Mutations at the interface of an antibody Fv with a DUF2218 domain-containing protein

The target is the DUF2218 domain-containing protein of Moraxella cuniculi.

Target sequence: MSQAVITTTDGLRIAKRLTNHWQHKFQISSLGDTGFVVHFPSAEVVLLPSADALQVEIRPVEGGSEPMDLAKLQSVVASHIDRMAGEVFDYQWHDA

Starting Fv, numbered sequentially along each chain: VH: EVQLVESGGGLVQPGKSLKLSCEASGFNIGNSDMHWVRQAPGRGLESVAYISRLRGYIKYADAVKGRFTVSRDNAKNLLFLQMNILKSEDTAMYYCAREFLTLQYWGQGTMVTVSS VL: DIQMTQSPSSLPASLGDRVTINCQASQDIYNLVNWYQQKPGKAPKLLIYYLNNLEDGVPSRFSGSGSGRDSSFTISSLESEDIGSYYCQQDNFDLGTFGPGTKLEIK

Modelled complex:
């Protein structure tokens, strides 16, 4: 599992914009009232907005048919969040 | 090993039709976003068609809308491009490409020449 | 629709030169730009994804940078195997828009 926390007051808006754009590429699941799970072929990307942050988690899929490329996934997720936010964030990824 | 092999190219007269095929191996085509990209001789790369792995969402370049149709047969691991009402400006090498996070997997192409 | 321009269209260079190719989009594309190399008679090869990330197996002499509408691709010291055409591409979730290409040749 890998995660980053982005400081922003627009976390929910960013997550909604991102999942709306990704809905025809990936299955999207709701997580509670404000969270989302984006289902990549090899990983689940969890978006958890709060009042002053957006937490992003990349969770490997158990039994996936294709290997997970974590570095590439991190780059894909970060680049698309930046596009939806209209600004570039600093991603401090913490891998577990 | 991921491989993509295009076929079905050739010489064809304007106004006629041609169907291209792309055989995929090393992955399941139903789990990938797939692309057709073309390159006219001596020219640059041009996206032609995209088909999503999810629910068959499809997009075409403006130059081919209404004339080209992308489809796939997931059971046979095949991608198709039906090209109708061909024009001389459709003359190009046609590449099949797989998007898996990035567009890194390409076939070697099949040549389509549209000429009287 | 996003339009991509690329300069120069042709670039003669000497071995060992630092080479820079520029790409500009008609609107902000942030980090959503990729770079491809195409050698004569071959399929394109992805080199750089999302502005500045090297694809696996790509030599470290290749790099990318940029912001907003602008991106640049740099070869720090040109080698003979680097000859070919280079394309930037805006990543648009579905159909990407390619730049017109830059043909890199040895002087």
């Amino acid at each position: 599992m890998s995660q980053a926390v982005i400081t922003t007051t627009d976390g929910l808006r960013i997550a909604k914009r991102l999942t709306n754009h990704w809905q025809h590429k990936f299955q999207i699941s709701s997580l509670g009232d404000t969270g989302f799970v984006v289902h990549f072929p090899s990983a689940e990307v969890v978006l958890l907005p709060s009042a002053d942050a957006l937490q992003v988690e990349i969770r490997p899929v158990e039994g996936g048919s294709e290997p997970m490329d974590l570095a590439k996934l991190q780059s894909v997720v970060a680049s698309h969040i930046d596009r939806m936010a209209g600004e570039v964030f600093d991603y401090q990824w913490h891998d577990a | 090993e991921v491989q993509l092999v295009e076929s079905g190219g050739g010489l064809v007269q304007p106004g006629k039709s041609l169907k291209l095929s792309c055989e995929a191996s090393g992955f399941n085509i139903g789990n990938s976003d797939m692309h057709w990209v073309r390159q006219a001789p001596g020219r640059g790369l041009e996206s032609v068609a995209y088909i999503s792995r999810l629910r068959g969402y499809i997009k075409y370049a403006d130059a081919v809308k209404g004339r080209f149709t992308v489809s796939r047969d997931n059971a046979k691991n095949l991608l198709f491009l039906q090209m109708n009402i061909l024009k001389s400006e459709d003359t190009a090498m046609y590449y099949c490409a797989r998007e898996f996070l990035t567009l890194q997997y390409w076939g070697q192409g099949t040549m389509v020449t549209v000429s009287s | 629709d996003i339009q991509m321009t690329q300069s120069p269209s042709s670039l003669p260079a000497s071995l060992g030169d630092r080479v820079t190719i520029n790409c500009q989009a008609s609107q902000d594309i942030y980090n959503l730009v990729n770079w491809y190399q195409q050698k004569p008679g071959k399929a394109p090869k992805l080199l750089i994804y999302y502005l500045n990330n090297l694809e696996d197996g790509v030599p470290s002499r290749f790099s990318g940078s940029g912001s907003g509408r602008d991106s640049s691709f740099t070869i720090s010291s040109l080698e003979s195997e680097d000859i070919g055409s280079y394309y930037c591409q805006q990543d648009n979730f579905d159909l990407g828009t390619f730049g017109p290409g830059t043909k890199l040749e040895i002087k």

None of these binders has been made or assayed; all structures and binding effects are predictions.

The light-chain pair Y49F/Y50F appears to impair predicted binding greatly. In the starting design, light-chain Y49 lies against target K72 and S75, and light-chain Y50 against target S75, V76 and H80. Only two hydroxyls are removed, yet the mutant cannot be reliably positioned, which these packing contacts do not explain. The starting design remains the running best.

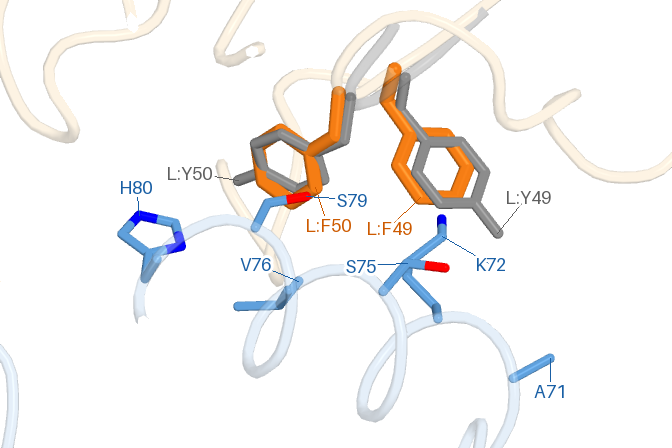
Light-chain Y49F/Y50F overlaid on the earlier pose, with old side chains gray, new ones orange, and target residues including K72, S75 and H80 blue. Only one of the repeated predictions is pictured each time, with dashes for its possible hydrogen bonds; a bond that most other predictions lack is treated as absent in the text.

Should heavy-chain L54I and light-chain L32I be adopted, the target is predicted to be held much more tightly. Heavy-chain I54 keeps target K25 and F26 but leaves H24, while light-chain I32 meets target S79, H80 and R83 as leucine did. New hydrogen bonds join the light-chain Y30 backbone to target S79 and light-chain Y50 to target H80. Branching nearer the backbone may seat the loops better, though neither mutation is isolated. This mutant becomes the running best.

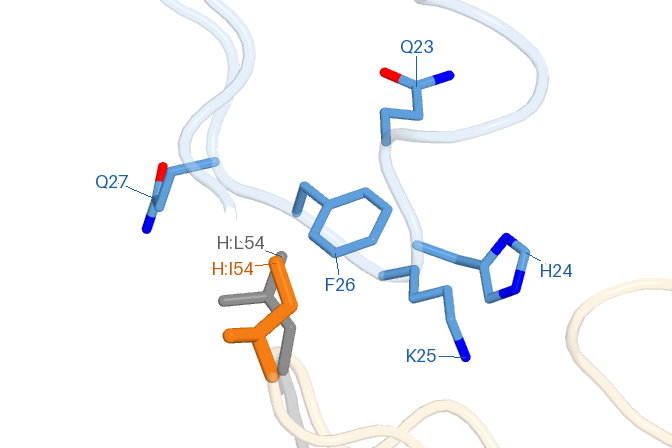
Heavy-chain L54I beside target H24, K25 and F26.

For predicted binding, heavy-chain R53W with light-chain Y49E is strongly detrimental. The arginine rests on target P41 and the tyrosine on target K72, whereas the mutant has no dependable binding geometry. Glutamate could in principle pair with lysine, but the lost ring or the bulky tryptophan may outweigh that attraction.

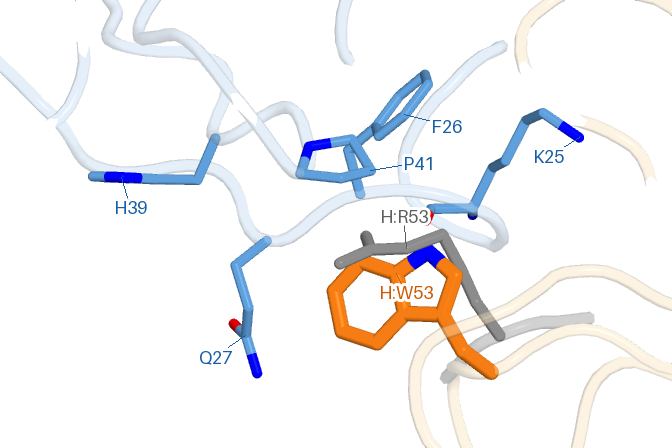
Heavy-chain R53W overlaid on the earlier pose, near target K25, F26 and P41.

Introduce heavy-chain Y50K/R55S and the result is a large decline in predicted binding. Heavy-chain Y50 hydrogen-bonds to target K25, and its replacement puts a positive charge beside that lysine. The light-chain F93 backbone also loses its bond to target K25. Since heavy-chain R55 only grazes target Q23 and Q27, repulsion seems the likelier cause.

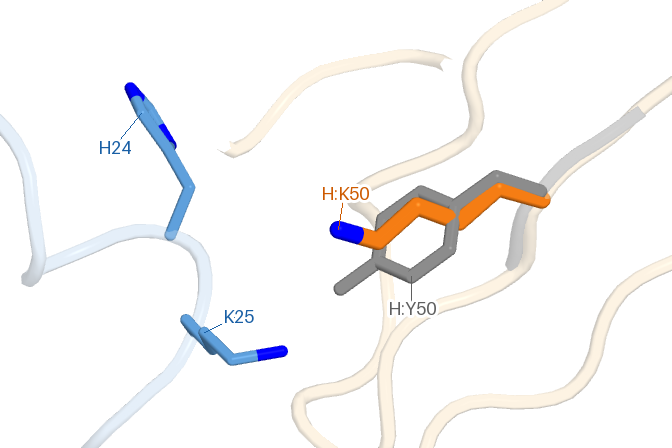
Heavy-chain Y50K beside target H24 and K25.

If we introduce heavy-chain F100A and light-chain Y30M, we see much looser predicted binding. Alanine gives up target P41 and scarcely reaches E66. Methionine retains target R83 and G86 and adds E87, but loses D82 and the backbone hydrogen bond to S79. Either mutation could be responsible.

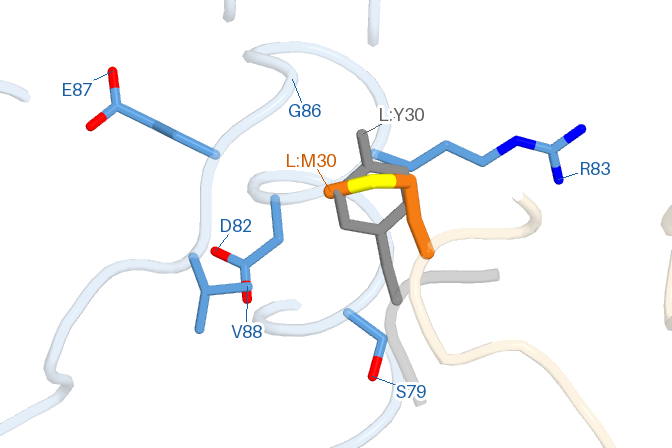
Light-chain Y30M near target S79, D82, R83 and G86.

Heavy-chain F100L with light-chain G96S appears to improve predicted binding. The leucine, in CDR-H3, stays against target E66 and releases P41, while light-chain position 96 makes no lasting contact before or after. Heavy-chain Y50 and the light-chain F93 backbone now engage target H24, and heavy-chain Q104 bonds to target K72, although light-chain N92 loses its bond to target R83. The benefit may therefore come indirectly, through loop positioning. Both mutations are carried into the running best.

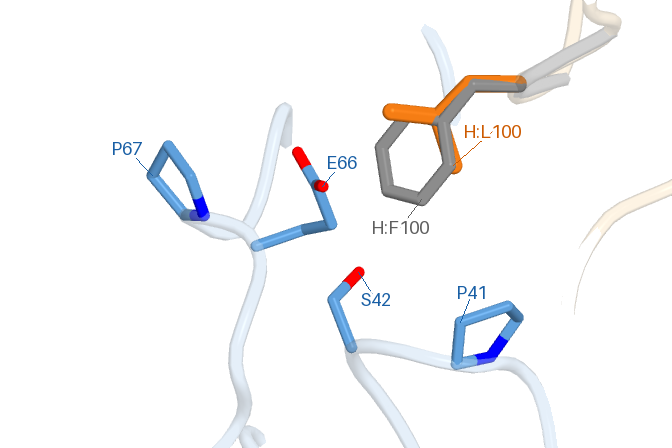
Heavy-chain F100L near target P41 and E66.

Should heavy-chain E99Y and light-chain I32S be adopted, the target is expected to be held far more weakly. Target K25 loses its salt bridges to both heavy-chain E99 and D33, and the tyrosine finds no stable partner. The small, polar serine only brushes target S79, where isoleucine covers S79, H80 and R83. Lost charge pairing and lost packing plausibly both contribute.

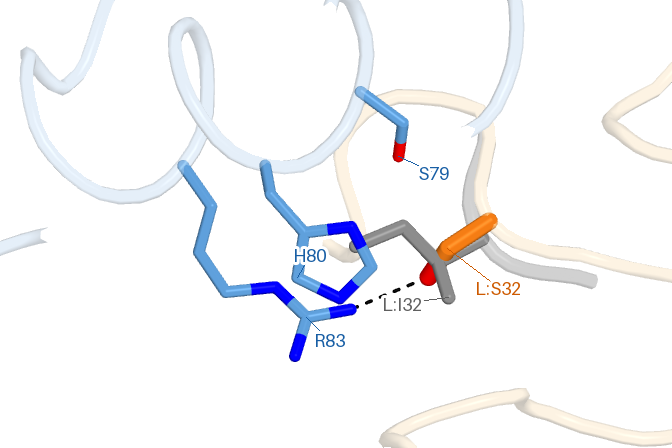
Light-chain I32S beside target S79, H80 and R83.

For computed binding, heavy-chain N28T/I54G is highly detrimental. Heavy-chain position 28 has no persistent target contact in either form. Glycine, however, removes the side chain that lies on target H24, K25 and F26, and may also make CDR-H2 more flexible, so it is the more probable cause.

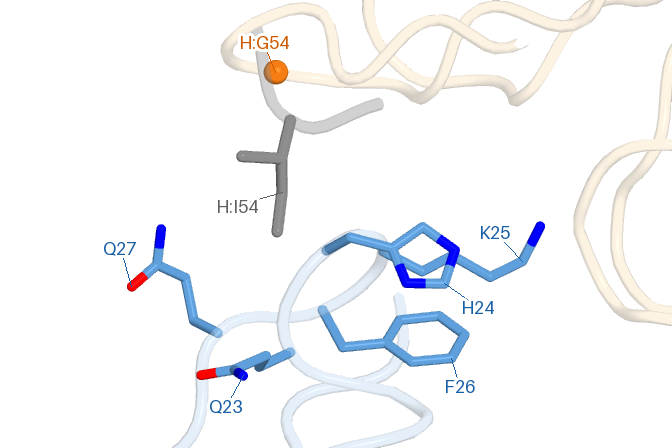
Heavy-chain I54G near target H24, K25 and F26.

Introduce heavy-chain I54G/L100Q and predicted binding declines. Glycine again forfeits the packing on target H24, K25 and F26, and heavy-chain S52 and R53 lose their hydrogen bonds to the target backbone. Glutamine gains a hydrogen bond to target E66, which may offset some of the damage.

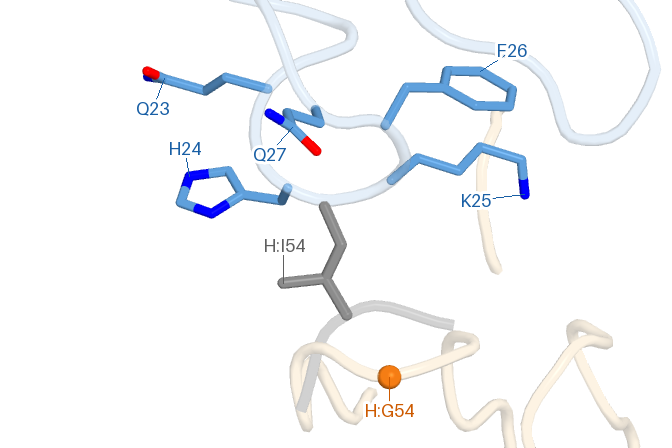
Heavy-chain I54G alongside target Q23 to Q27.

If we introduce light-chain Y50L/D94I, modelled binding is much looser. Leucine keeps target S75, V76 and S79 but no longer reaches H80. Isoleucine settles against target K25, replacing an aspartate that skims target H24, and heavy-chain Y50 loses its contacts with both residues. The cost may arise at either site.

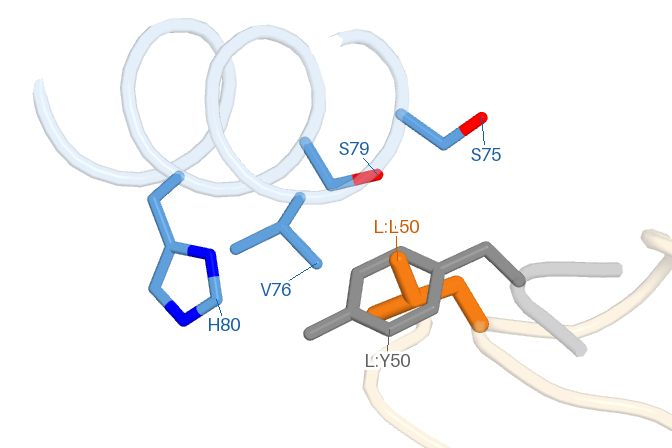
Light-chain Y50L beside target S75, V76, S79 and H80.

Light-chain Y49K/E55A appears to impair predicted binding severely. Both original residues hold target K72, the framework tyrosine by packing and the glutamate by a salt bridge. No trustworthy complex emerges for the mutant, plausibly because it removes a negative charge and adds a positive one beside that lysine.

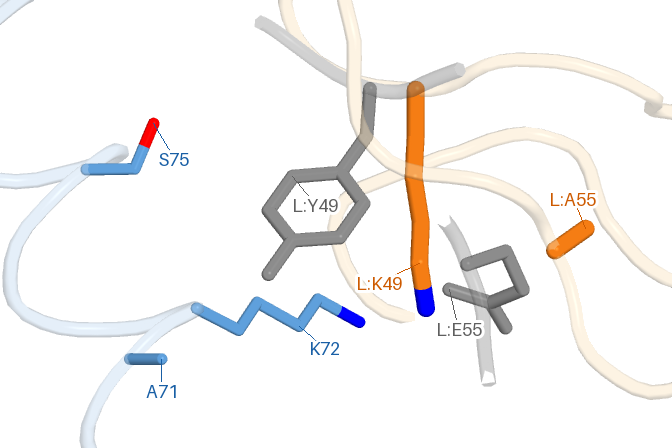
Light-chain Y49K/E55A near target A71, K72 and S75.

Should heavy-chain Q104L and light-chain Y30F be adopted, the target is predicted to be held about equally tightly. Phenylalanine preserves the tyrosine's contacts and adds target E87, suggesting that the ring matters more than the hydroxyl. Target K72 loses heavy-chain Q104 and T102 but gains heavy-chain L103 and Y105. The bond from light-chain Y50 to target H80 also disappears, so it seems dispensable here. The running best is unchanged.

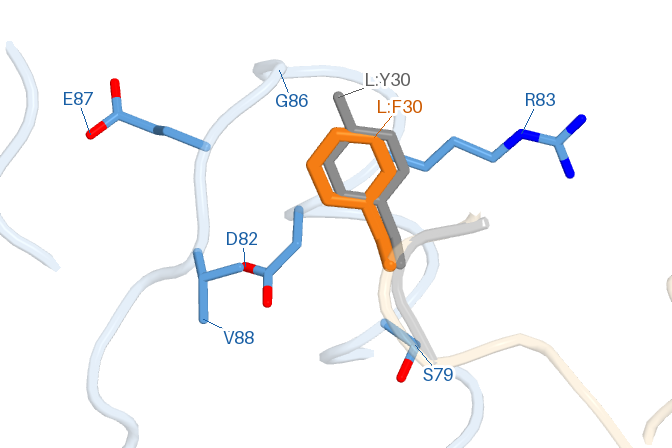
Light-chain Y30F near target S79, D82, R83, G86 and E87.

For predicted binding, heavy-chain R53N with light-chain Y49W is roughly neutral. Asparagine surrenders the arginine's bond to the target K25 backbone and its packing on F26 and P41. Tryptophan keeps target K72 and extends over A71 and S75. The effects may cancel or may each be small, and neither mutation is kept.

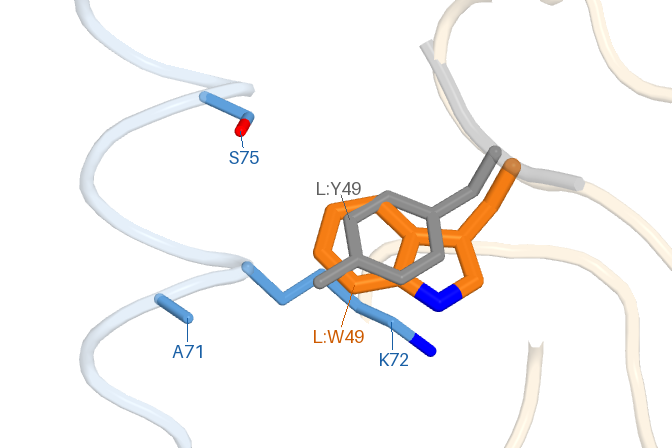
Light-chain Y49W beside target A71, K72 and S75.

Introduce heavy-chain L101I and light-chain Y30K and the result is a steep decline in predicted binding. The leucine nestles among target F40, K72 and L73, and the tyrosine lies along target D82, R83 and G86. The mutant's placement is too uncertain to read contacts from, but a poorly fitting isoleucine or a lysine near target R83 could be responsible.

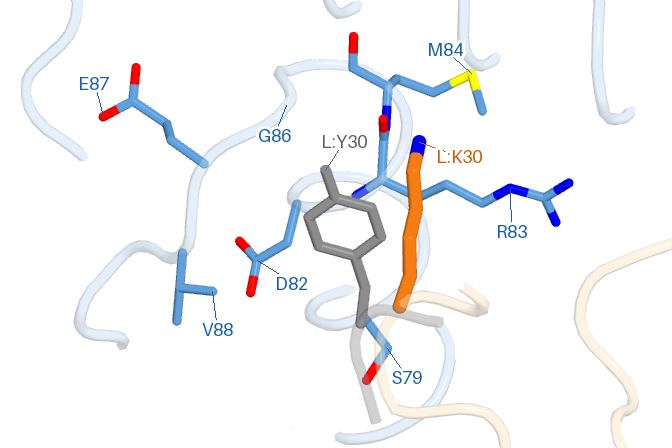
Light-chain Y30K overlaid on the earlier pose, near target D82, R83 and G86.

If we introduce heavy-chain R53F and light-chain Y50W, we expect far looser binding. Phenylalanine cannot supply the arginine's hydrogen bond to the target K25 backbone, although the asparagine mutant tolerates that loss. Tryptophan may be too large for the tyrosine's place on the target helix from S75 to H80. With no reliable model of this complex, that remains conjecture.

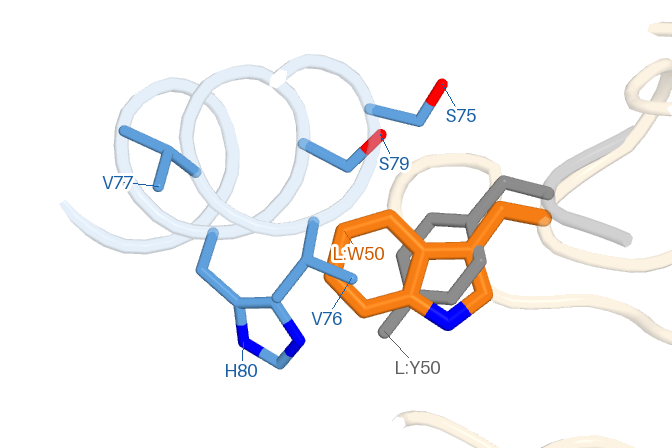
Light-chain Y50W overlaid on the earlier pose, near target S75, V76, S79 and H80.

Heavy-chain L100F with light-chain I32L appears to impair predicted binding greatly. Both restore starting residues: phenylalanine regains target P41, and leucine still touches target S79, H80 and R83. However, light-chain Y30 loses target S79 and D82, and light-chain Y50 its bond to target H80. This undoes hydrogen bonds that arrived with light-chain L32I, suggesting that isoleucine helps position its neighbours, though the two reversions cannot be separated.

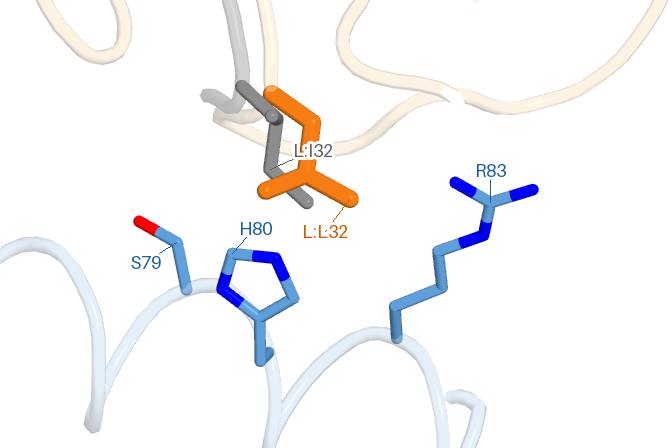
Light-chain I32L beside target S79, H80 and R83.

Should heavy-chain R98K/L100T be adopted, the target is expected to be held about as tightly as before. Lysine maintains the salt bridge to target E66, threonine makes only glancing contact with that glutamate, and heavy-chain L101 gains target V76. Preserving the charge may be enough here. The running best stands.

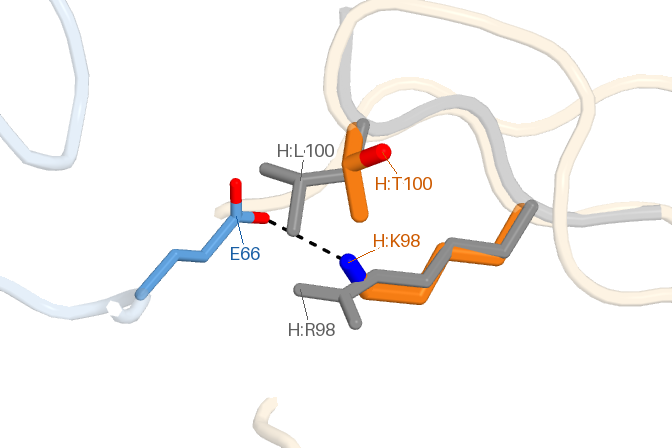
Heavy-chain R98K/L100T beside target E66.

For modelled binding, heavy-chain G26F with light-chain F93V is essentially neutral. Heavy-chain position 26 has no sustained target contact either way. Valine exchanges packing on target W22, K25 and H80 for H21 and H24, and keeps the backbone bond to H24 but not K25. The new contacts may compensate for the old, and neither mutation is retained.

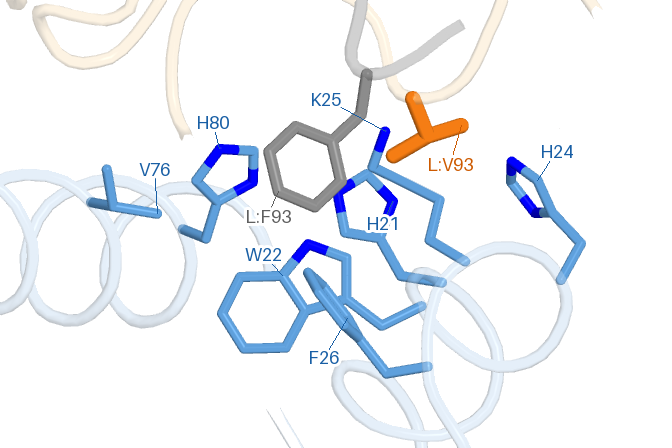
Light-chain F93V among target H21, W22, H24, K25 and H80.

The best design overall carries heavy-chain L54I/F100L and light-chain L32I/G96S. It is predicted to bind far better than the starting design, with a confidently modelled interface.

Final sequence: VH: EVQLVESGGGLVQPGKSLKLSCEASGFNIGNSDMHWVRQAPGRGLESVAYISRIRGYIKYADAVKGRFTVSRDNAKNLLFLQMNILKSEDTAMYYCARELLTLQYWGQGTMVTVSS VL: DIQMTQSPSSLPASLGDRVTINCQASQDIYNIVNWYQQKPGKAPKLLIYYLNNLEDGVPSRFSGSGSGRDSSFTISSLESEDIGSYYCQQDNFDLSTFGPGTKLEIK

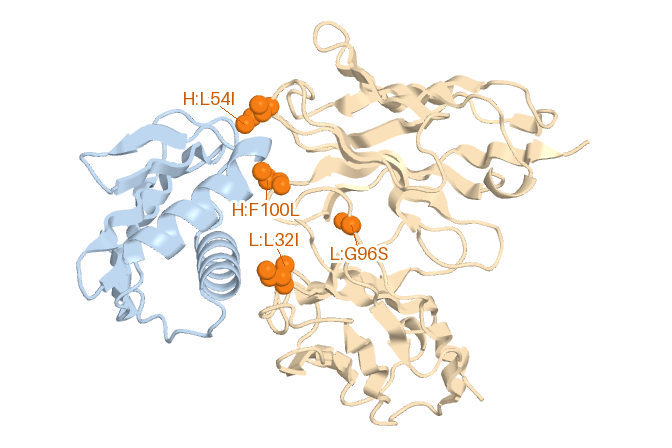
The whole final complex, with the target pale blue, the binder pale orange and side chains that differ from the start as orange spheres.

The predictions favor a binder that complements the charges of target K25, K72 and E66. Target K25 takes acidic heavy-chain D33 and E99 and a hydrogen bond from heavy-chain Y50. Target K72 takes light-chain E55 and a tyrosine or tryptophan at light-chain 49, and target E66 takes arginine or lysine at heavy-chain 98. Around these, the favored packing comes from isoleucine at heavy-chain 54 against target H24 to F26, leucines at heavy-chain 100 and 101, and, along the target stretch from S75 to G86, an aromatic ring at light-chain 30, isoleucine at 32 and tyrosine at 50. Heavy-chain 104 and light-chain 93 seem more permissive.

Because the mutations come in pairs, these preferences are inferences. On that basis, the predictions argue against placing lysine near the target's basic residues, removing their acidic partners, trimming heavy-chain 54 or light-chain 32 to very small residues, and replacing light-chain Y50.